# Fitting a minibinder to a cellulose-binding protein

How can a small helical protein grip a surface of strands and loops where tryptophan and tyrosine rings lie among polar and acidic groups? Rings offer area to bury, but a polar group stripped of water needs a new partner. A cellulose-binding protein from Amycolatopsis poses this problem to a 66-residue minibinder.

Target sequence: MPSTPASSASPAPVPTVLRQSATSASATSSAPSTPSTSQAAPPPVRIASCTVHYAVTDQWNNGFTASVAVTNTGSETLSPWTAGWTFTAGQRVTHSWNGDYSQSGSRVTMNAVSYNLTLAPGATVDIGFNGAFDHGNPAPGGFTLNGARCGIV

Starting binder: QNFDFSNGNFTEETFQRLLERFLAQMQAEARRYFPDGRLTREAREEFARQAESFLEVLRDRYRRSQ

The two are predicted to dock like this:
């Protein structure tokens, strides 16, 4: 038997807080990812230690080829490196080079191969791949390098 | 059927562009890691494996578009 189920929490007066409606309520959609929830609540990735240039370099009926140029803009040598991204329209990688891919659902992981394990500060690897798509072929919305979020260039 | 490749839109020009880009990407990577041109055995084997795989896929795609 809840003696003070929900109400107890209210230092009732707080309800005035309703009008901070002014606030909380209003910020919902504008909060870049609400500090507590929606988005990447702790900004889950670090940005600024890498950049990626993604380009579809050719496209035909249900297939395409793309380049993923990943630059280590940080100060630490990465060995080995792993790049990652999530497709948004059901695209699939079907073949790759300068990187060894795996894909689960929409998530792609691209691992260094034996000759390019090391990515020094300032260096760029230009990963290539062929892919397939059915309904549009938009670029991924973001990329990671060893778990850190990259800037898109 | 080749779901990865489209019939009719994979032209000889597409094939040549893909091959040129592949070769350029591989050469750039080789120069970055082996500037004196002396690849380790392991690297040579991996470069060869990727080149063979790419050429096999690309030739098959081109033949099917003939």
């Amino acid at each position: 038997m809840p003696s003070t189920p929900a109400s107890s929490a209210s230092p009732a007066p707080v309800p005035t807080v309703l009008r901070q409606s002014a606030t909380s309520a209003s910020a919902t959609s504008s909060a870049p990812s609400t500090p507590s929830t929606s988005q990447a609540a702790p900004p889950p990735v670090r940005i600024a230690s890498c950049t990626v240039h993604y380009a579809v370099t050719d496209q035909w009926n249900n297939g395409f080829t793309a380049s993923v140029a990943v630059t280590n803009t940080g100060s630490e040598t990465l060995s080995p490196w792993t790049a990652g991204w999530t497709f948004t329209a059901g695209q699939r990688v079907t073949h790759s080079w300068n990187g060894d891919y795996s894909q689960s659902g929409s998530r792609v992981t691209m691992n260094a191969v034996s000759y390019n394990l090391t990515l020094a500060p300032g260096a760029t690897v230009d990963i290539g791949f062929n892919g397939a798509f059915d309904h549009g072929n938009p670029a991924p919305g973001g990329f990671t390098l060893n778990g850190a979020r990259c800037g898109i260039v | 059927q080749n779901f990865d490749f489209s019939n009719g839109n994979f032209t000889e020009e597409t094939f040549q562009r893909l091959l040129e880009r592949f070769l350029a990407q591989m050469q750039a990577e080789a120069r970055r890691y082996f500037p004196d041109g002396r690849l380790t055995r392991e690297a040579r084997e991996e470069f060869a494996r990727q080149a063979e795989s790419f050429l096999e896929v690309l030739r098959d795609r081109y033949r099917r578009s003939q």

All structures and binding changes here are computed predictions, not experimental observations. Each candidate is made from, and compared with, the incumbent, the best design so far. Residues belong to the binder unless identified as the target's.

## T14E and Q50V

What does a glutamate in helix 1 do alongside a valine in helix 2? The pair is predicted to be strongly deleterious, so the start remains the incumbent. Thr14 rests on target Trp60, while Gln50 lies against target Trp97 and Tyr115, hydrogen-bonding to the latter and to the target's Asn98 backbone. Valine's side chain cannot make those bonds, one possible reason the candidate has no reliable placement.

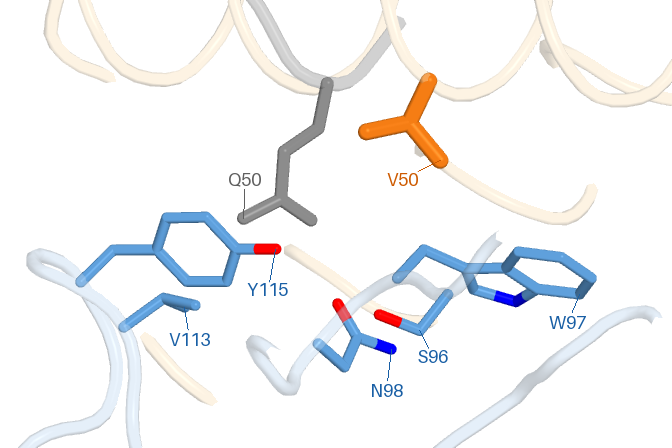
Q50V is shown with the old side chain gray, the new one orange, and target residues including Trp97, Asn98 and Tyr115 blue. Here and below, any dashes link polar atoms that lie close in one sampled model; the text goes by what most predictions agree on, which may be fewer bonds.

## F3W, N9V and Q25R

How do two mutations in the opening loop fare with arginine in helix 1? This candidate is a much poorer predicted binder, and its docking is uncertain. Phe3 and Asn9 make little contact, so suspicion falls on replacing Gln25, which hydrogen-bonds to target Trp97 and Asp126.

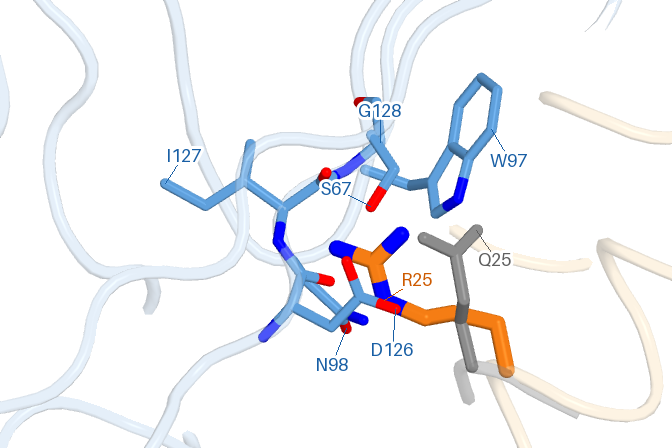
Q25R is overlaid on the earlier pose near target Trp97, Asn98 and Asp126.

## L18F, F22Y and Q50G

What if helix 1 gains bulk while helix 2 takes a glycine? The result is computed to be highly unfavorable, with no dependable bound structure. Leu18 fits against target Asp58, Trp60 and Thr65, and Phe22 against target Trp97. Larger side chains may crowd these spots, while glycine removes Gln50's side-chain bonds and may loosen the helix.

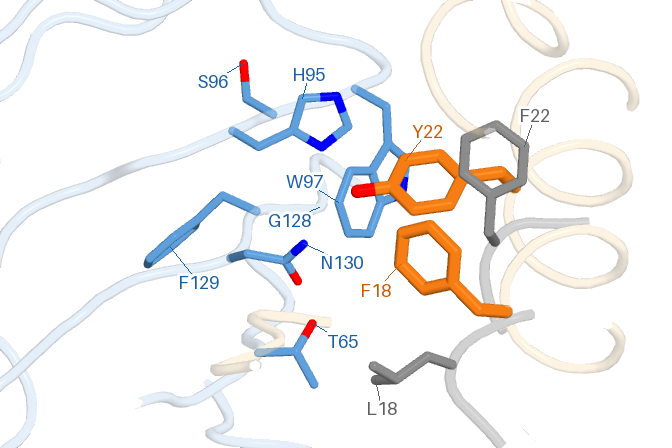
L18F and F22Y are overlaid on the earlier pose near target Thr65, His95 and Trp97.

## F5W, R21D, E29N and Y33V

What follows from one loop mutation and three along helix 1? They are predicted to weaken binding greatly. Arg21 meets target Thr57, and Glu29 and Tyr33 hydrogen-bond to target Asn116 and the Thr118 backbone, respectively. Shorter replacements may fall out of reach, although no trustworthy pose confirms this.

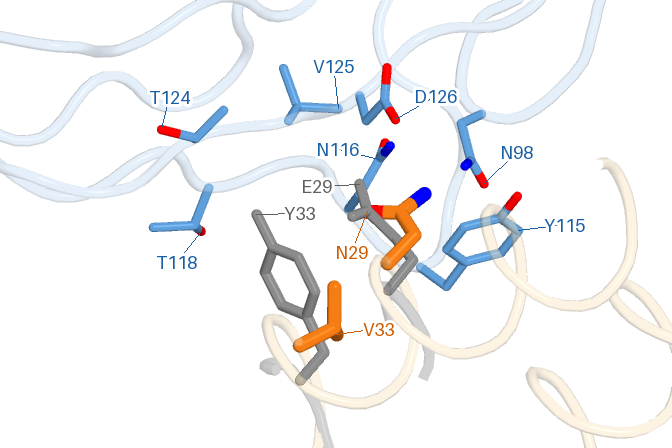
E29N and Y33V are overlaid on the earlier pose near target Tyr115, Asn116 and Thr118.

## N9Y, Q25M and E29R

How does a loop tyrosine combine with methionine and a charge reversal in helix 1? Predicted binding is far weaker, and the placement is unresolved. Methionine lacks the amide Gln25 offers target Trp97 and Asp126, and arginine may disrupt Glu29's bond to target Asn116.

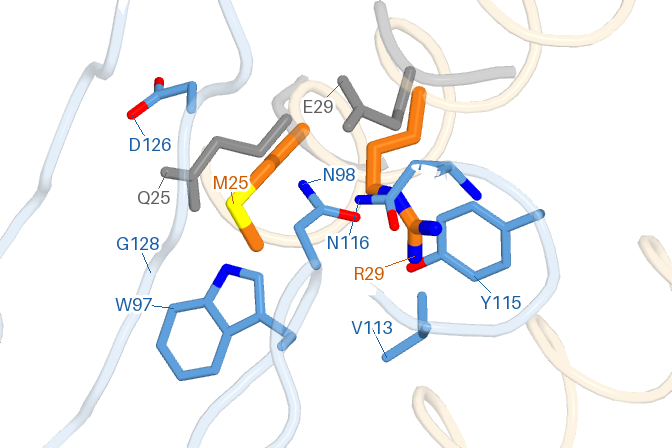
Q25M and E29R are overlaid on the earlier pose near target Trp97, Asn116 and Asp126.

## L18V and E42D

What does shortening one side chain in each helix do? It is predicted to be beneficial, and this candidate becomes the incumbent. Val18 keeps target Asp58 and Thr65 but loses Trp60, while position 42 still only grazes target Ser114. These contacts do not explain the gain.

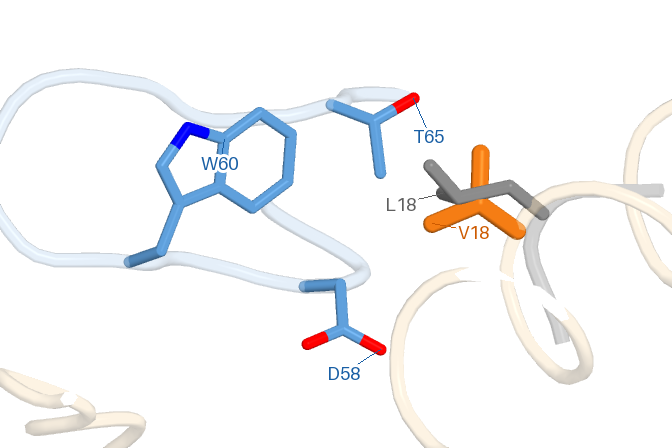
L18V is shown with target Asp58, Trp60 and Thr65.

## V18L, D42E and R61E

What if both revert while a charge flips in helix 2? The combination is computed to be favorable and is carried forward. Leu18 regains target Trp60, and Glu61 adds a hydrogen bond to that residue where arginine only packed. R61E is now the sole difference from the start, so it earns the net gain, plausibly because carboxylate accepts a bond from the indole NH.

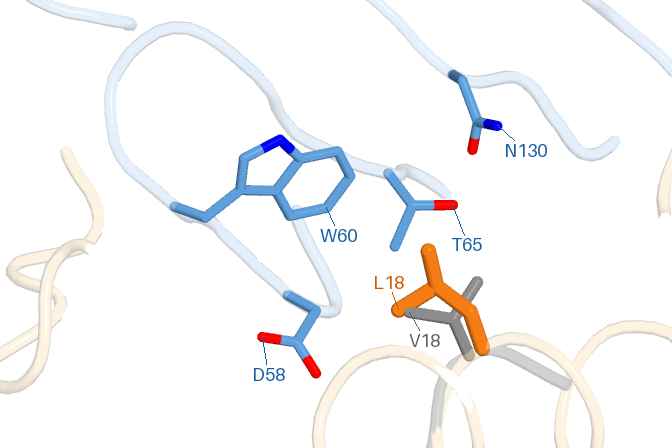
V18L is shown with target Asp58, Trp60, Thr65 and Asn130.

## F5M, R17I and R32D

What comes of replacing a loop phenylalanine and two helix 1 arginines? A far poorer predicted binder results, with no settled pose. The mutations remove Phe5's ring from target Gln59, Arg17's salt bridge to target Asp58, and Arg32's donor for the target's Thr124 backbone. Any of these could matter.

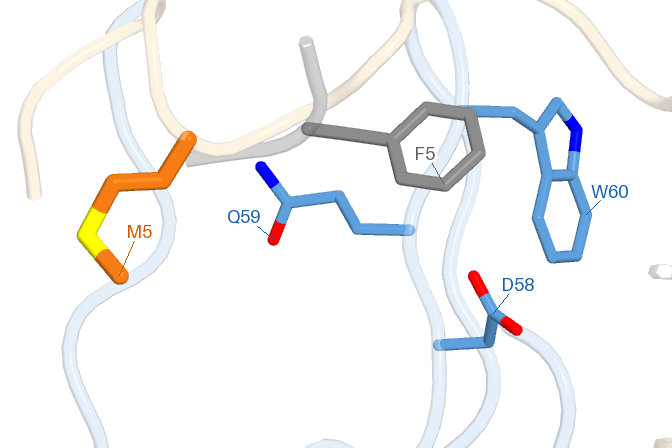
F5M is shown with target Asp58, Gln59 and Trp60.

## N7G, E29Q and V57Y

How do a loop glycine, a helix 1 amide and a helix 2 tyrosine add up? They are predicted to be roughly neutral, and the incumbent stays. Tyr57 extends valine's contact with target His95 to Trp60 and Asn130. However, Gln29 loses target Tyr115 and Asn116, and other helix 1 contacts lapse, so gains and losses may cancel.

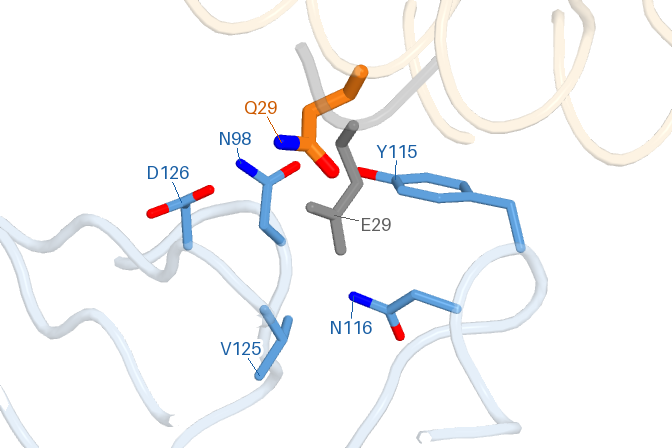
E29Q is shown with target Asn98, Tyr115 and Asn116.

## N2V and F10W

What happens with valine and a larger ring in the opening loop? The pair is computed to be very unfavorable. Position 2 hardly engages the target, and Trp10 still meets target Trp60, but the binder shifts and loses Gly8's backbone bond to target Asn61. The bulkier ring may force that movement.

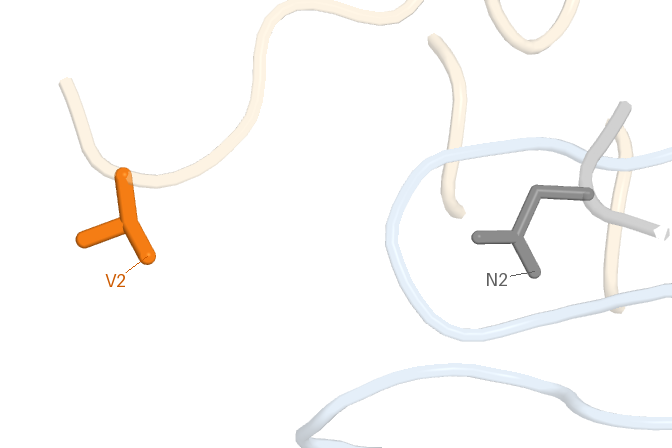
N2V is shown with the old binder laid onto the new pose and no target residue close enough to draw.

## T14V, R17V, L18K and R21Y

How does resurfacing the early part of helix 1 fare? It is predicted to be severely deleterious, leaving the docking in doubt. Arg17's salt bridge to target Asp58 disappears, and lysine puts a charge where Leu18 covers target Trp60, which may be costly to bury.

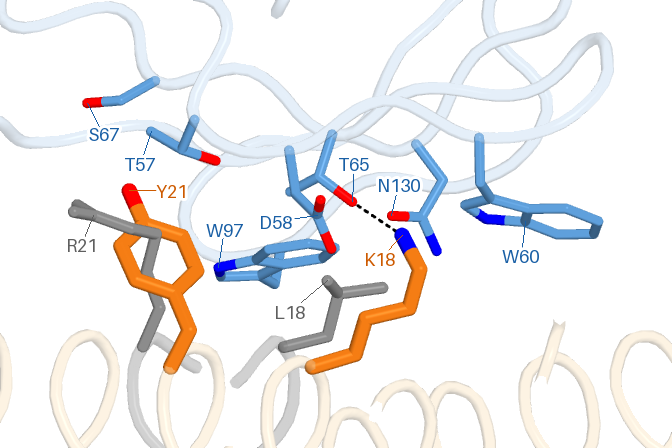
L18K and R21Y are shown with target Thr57, Asp58, Trp60 and Thr65.

## N2L, R21N and F22Y

What about a loop leucine with asparagine and tyrosine in helix 1? Together they are predicted to weaken binding. Tyr22 keeps target Trp97, but Asn21 scarcely reaches target Thr57, and Glu29 loses packing with target Asn116. Either the lost packing or the added hydroxyl could be responsible.

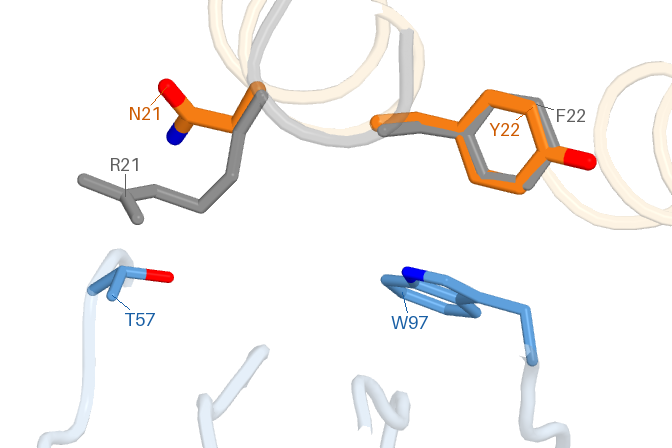
R21N and F22Y are shown with target Thr57 and Trp97.

## R32K and E61Q

Does a conservative mutation in each helix matter? The candidate is a poorer predicted binder. Lys32 preserves the bond to the target's Thr124 backbone, but Gln61 touches target Trp60 without hydrogen-bonding, consistent with an amide being the weaker acceptor. Gln25 also rearranges at target Asp126, so the cause may be shared.

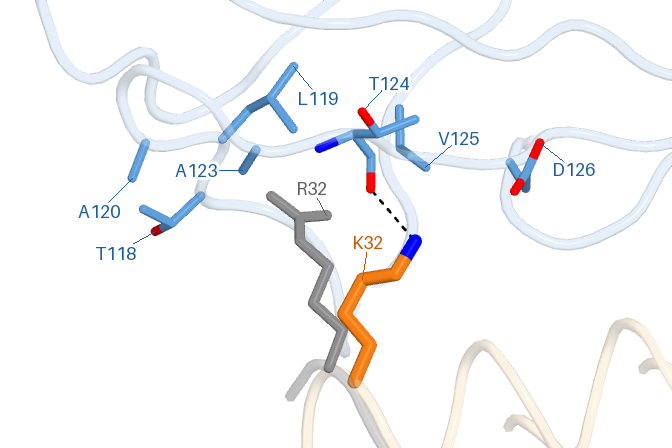
R32K is shown with target Thr124, Val125 and Asp126.

## N7G, Q50F, S53D and V57Y

What if the loop glycine accompanies two rings and an aspartate in helix 2? This set is predicted to strengthen binding and gives the new incumbent. Phe50 trades glutamine's hydrogen bonds for packing across target Ser96, Trp97, Asn98 and Tyr115. Tyr57 spans target Trp60, Thr94, His95 and Asn130, while Arg32 gains a salt bridge to target Asp126.

N7G and V57Y also appear in the neutral candidate, and Asp53 only brushes target His95. Phe50 is therefore a plausible contributor, though no candidate isolates it.

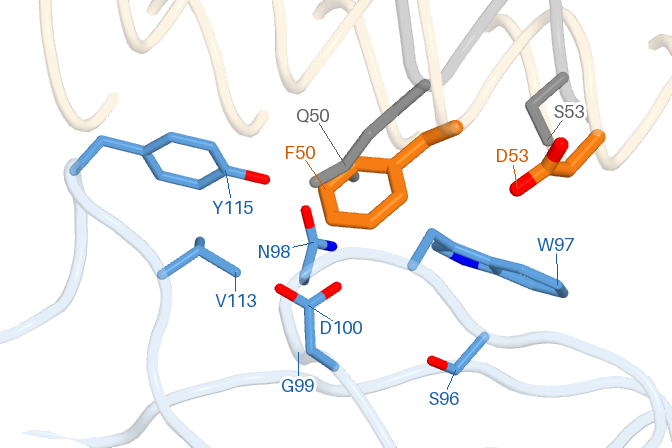
Q50F and S53D are shown with target Ser96, Trp97, Asn98 and Tyr115.

## F50L and Y57T

What do smaller side chains do at these helix 2 positions? They are computed to be strongly unfavorable. Leu50 retains only target Tyr115, Thr57 just skims target His95 and Asn130, and the binder moves. Broad rings seem to cover this surface better.

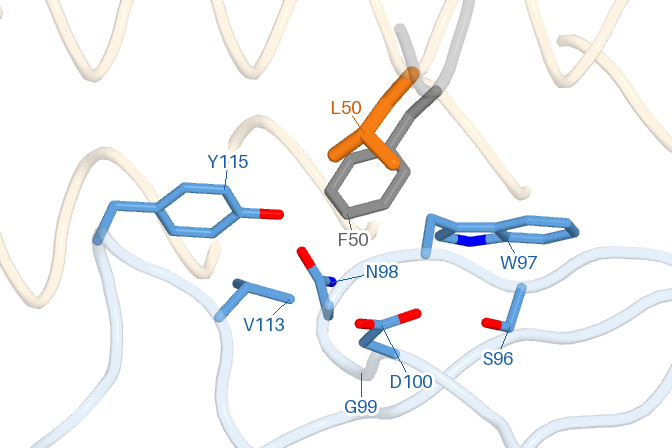
F50L is shown with target Trp97, Asn98 and Tyr115.

## G8Q, F22I and R32S

How does a loop glutamine fare with two smaller helix 1 residues? Predicted binding falls steeply, and no credible pose emerges. Glycine's flexibility may enable its backbone bond to target Asn61, isoleucine may fit target Trp97 poorly, and serine cannot form Arg32's salt bridge.

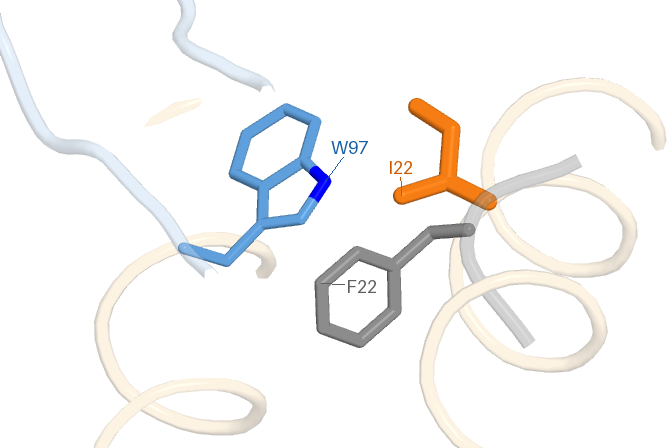
F22I is overlaid on the earlier pose beside target Trp97.

## M26L, R32T and R64V

What results from two mutations in helix 1 and one late in helix 2? They are predicted to be highly deleterious. Leu26 still rests on target Trp97, and position 64 has no lasting contact either way. Thr32 loses both the target's Thr124 backbone and Asp126, making it the likeliest cause.

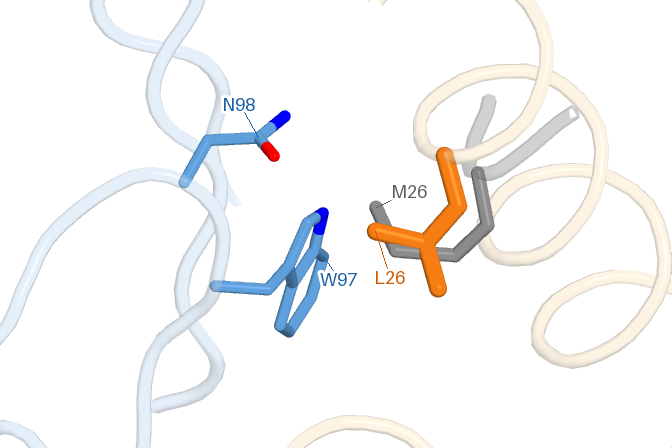
M26L is shown with target Trp97 and Asn98.

## L18Q, F47L and R49N

What if each helix gains an amide and helix 2 loses a ring? This is a much poorer predicted binder. Gln18 hydrogen-bonds to target Asp58 and Thr65, and Leu47 keeps target Tyr115. However, the salt bridges from Arg49 to target Asp100 and from Arg32 to target Asp126 vanish. The new bonds may not repay those losses and the cost of desolvating glutamine.

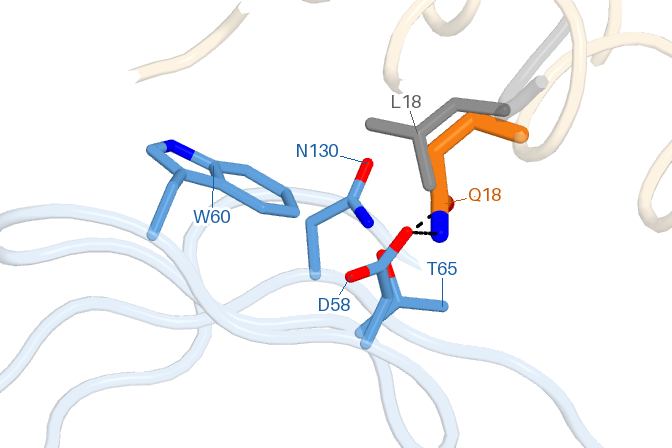
L18Q is shown with target Asp58, Trp60 and Thr65.

## The design with N7G, Q50F, S53D, V57Y and R61E

The best design overall carries these five mutations. It is a far better predicted binder than the start, with a confidently modelled interface.

Final binder: QNFDFSGGNFTEETFQRLLERFLAQMQAEARRYFPDGRLTREAREEFARFAEDFLEYLRDEYRRSQ

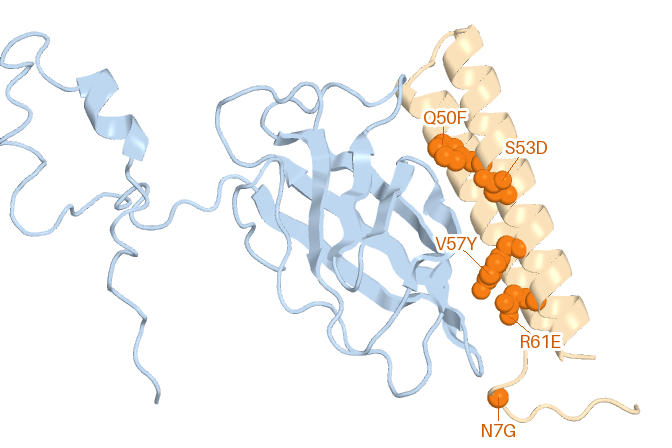
The final complex shows the target in pale blue, the binder in pale orange, and side chains that differ from the start as orange spheres.

## What this target wants

The predictions favor covering the target's rings with aromatic and nonpolar side chains. Phe10, Leu18 and Tyr57 meet target Trp60. Phe22, Met26, Phe50 and Phe54 surround target Trp97, while Tyr33, Phe34, Phe47 and Phe50 gather around target Tyr115.

They also favor hydrogen-bond partners for the tryptophans: Glu61 for target Trp60 and Gln25 for target Trp97. Long cationic side chains match the acids, with Arg17 and Arg21 at target Asp58, Arg32 at target Asp126, and Arg49 at target Asp100. Gly8 and Asn9 tie the opening loop to target Asn61.

The predictions disfavor removing those arginines, replacing Gln25, shrinking the rings at 50 and 57, enlarging Phe10, or making position 18 polar. These cautions come from combined mutations, so each position's share remains an inference.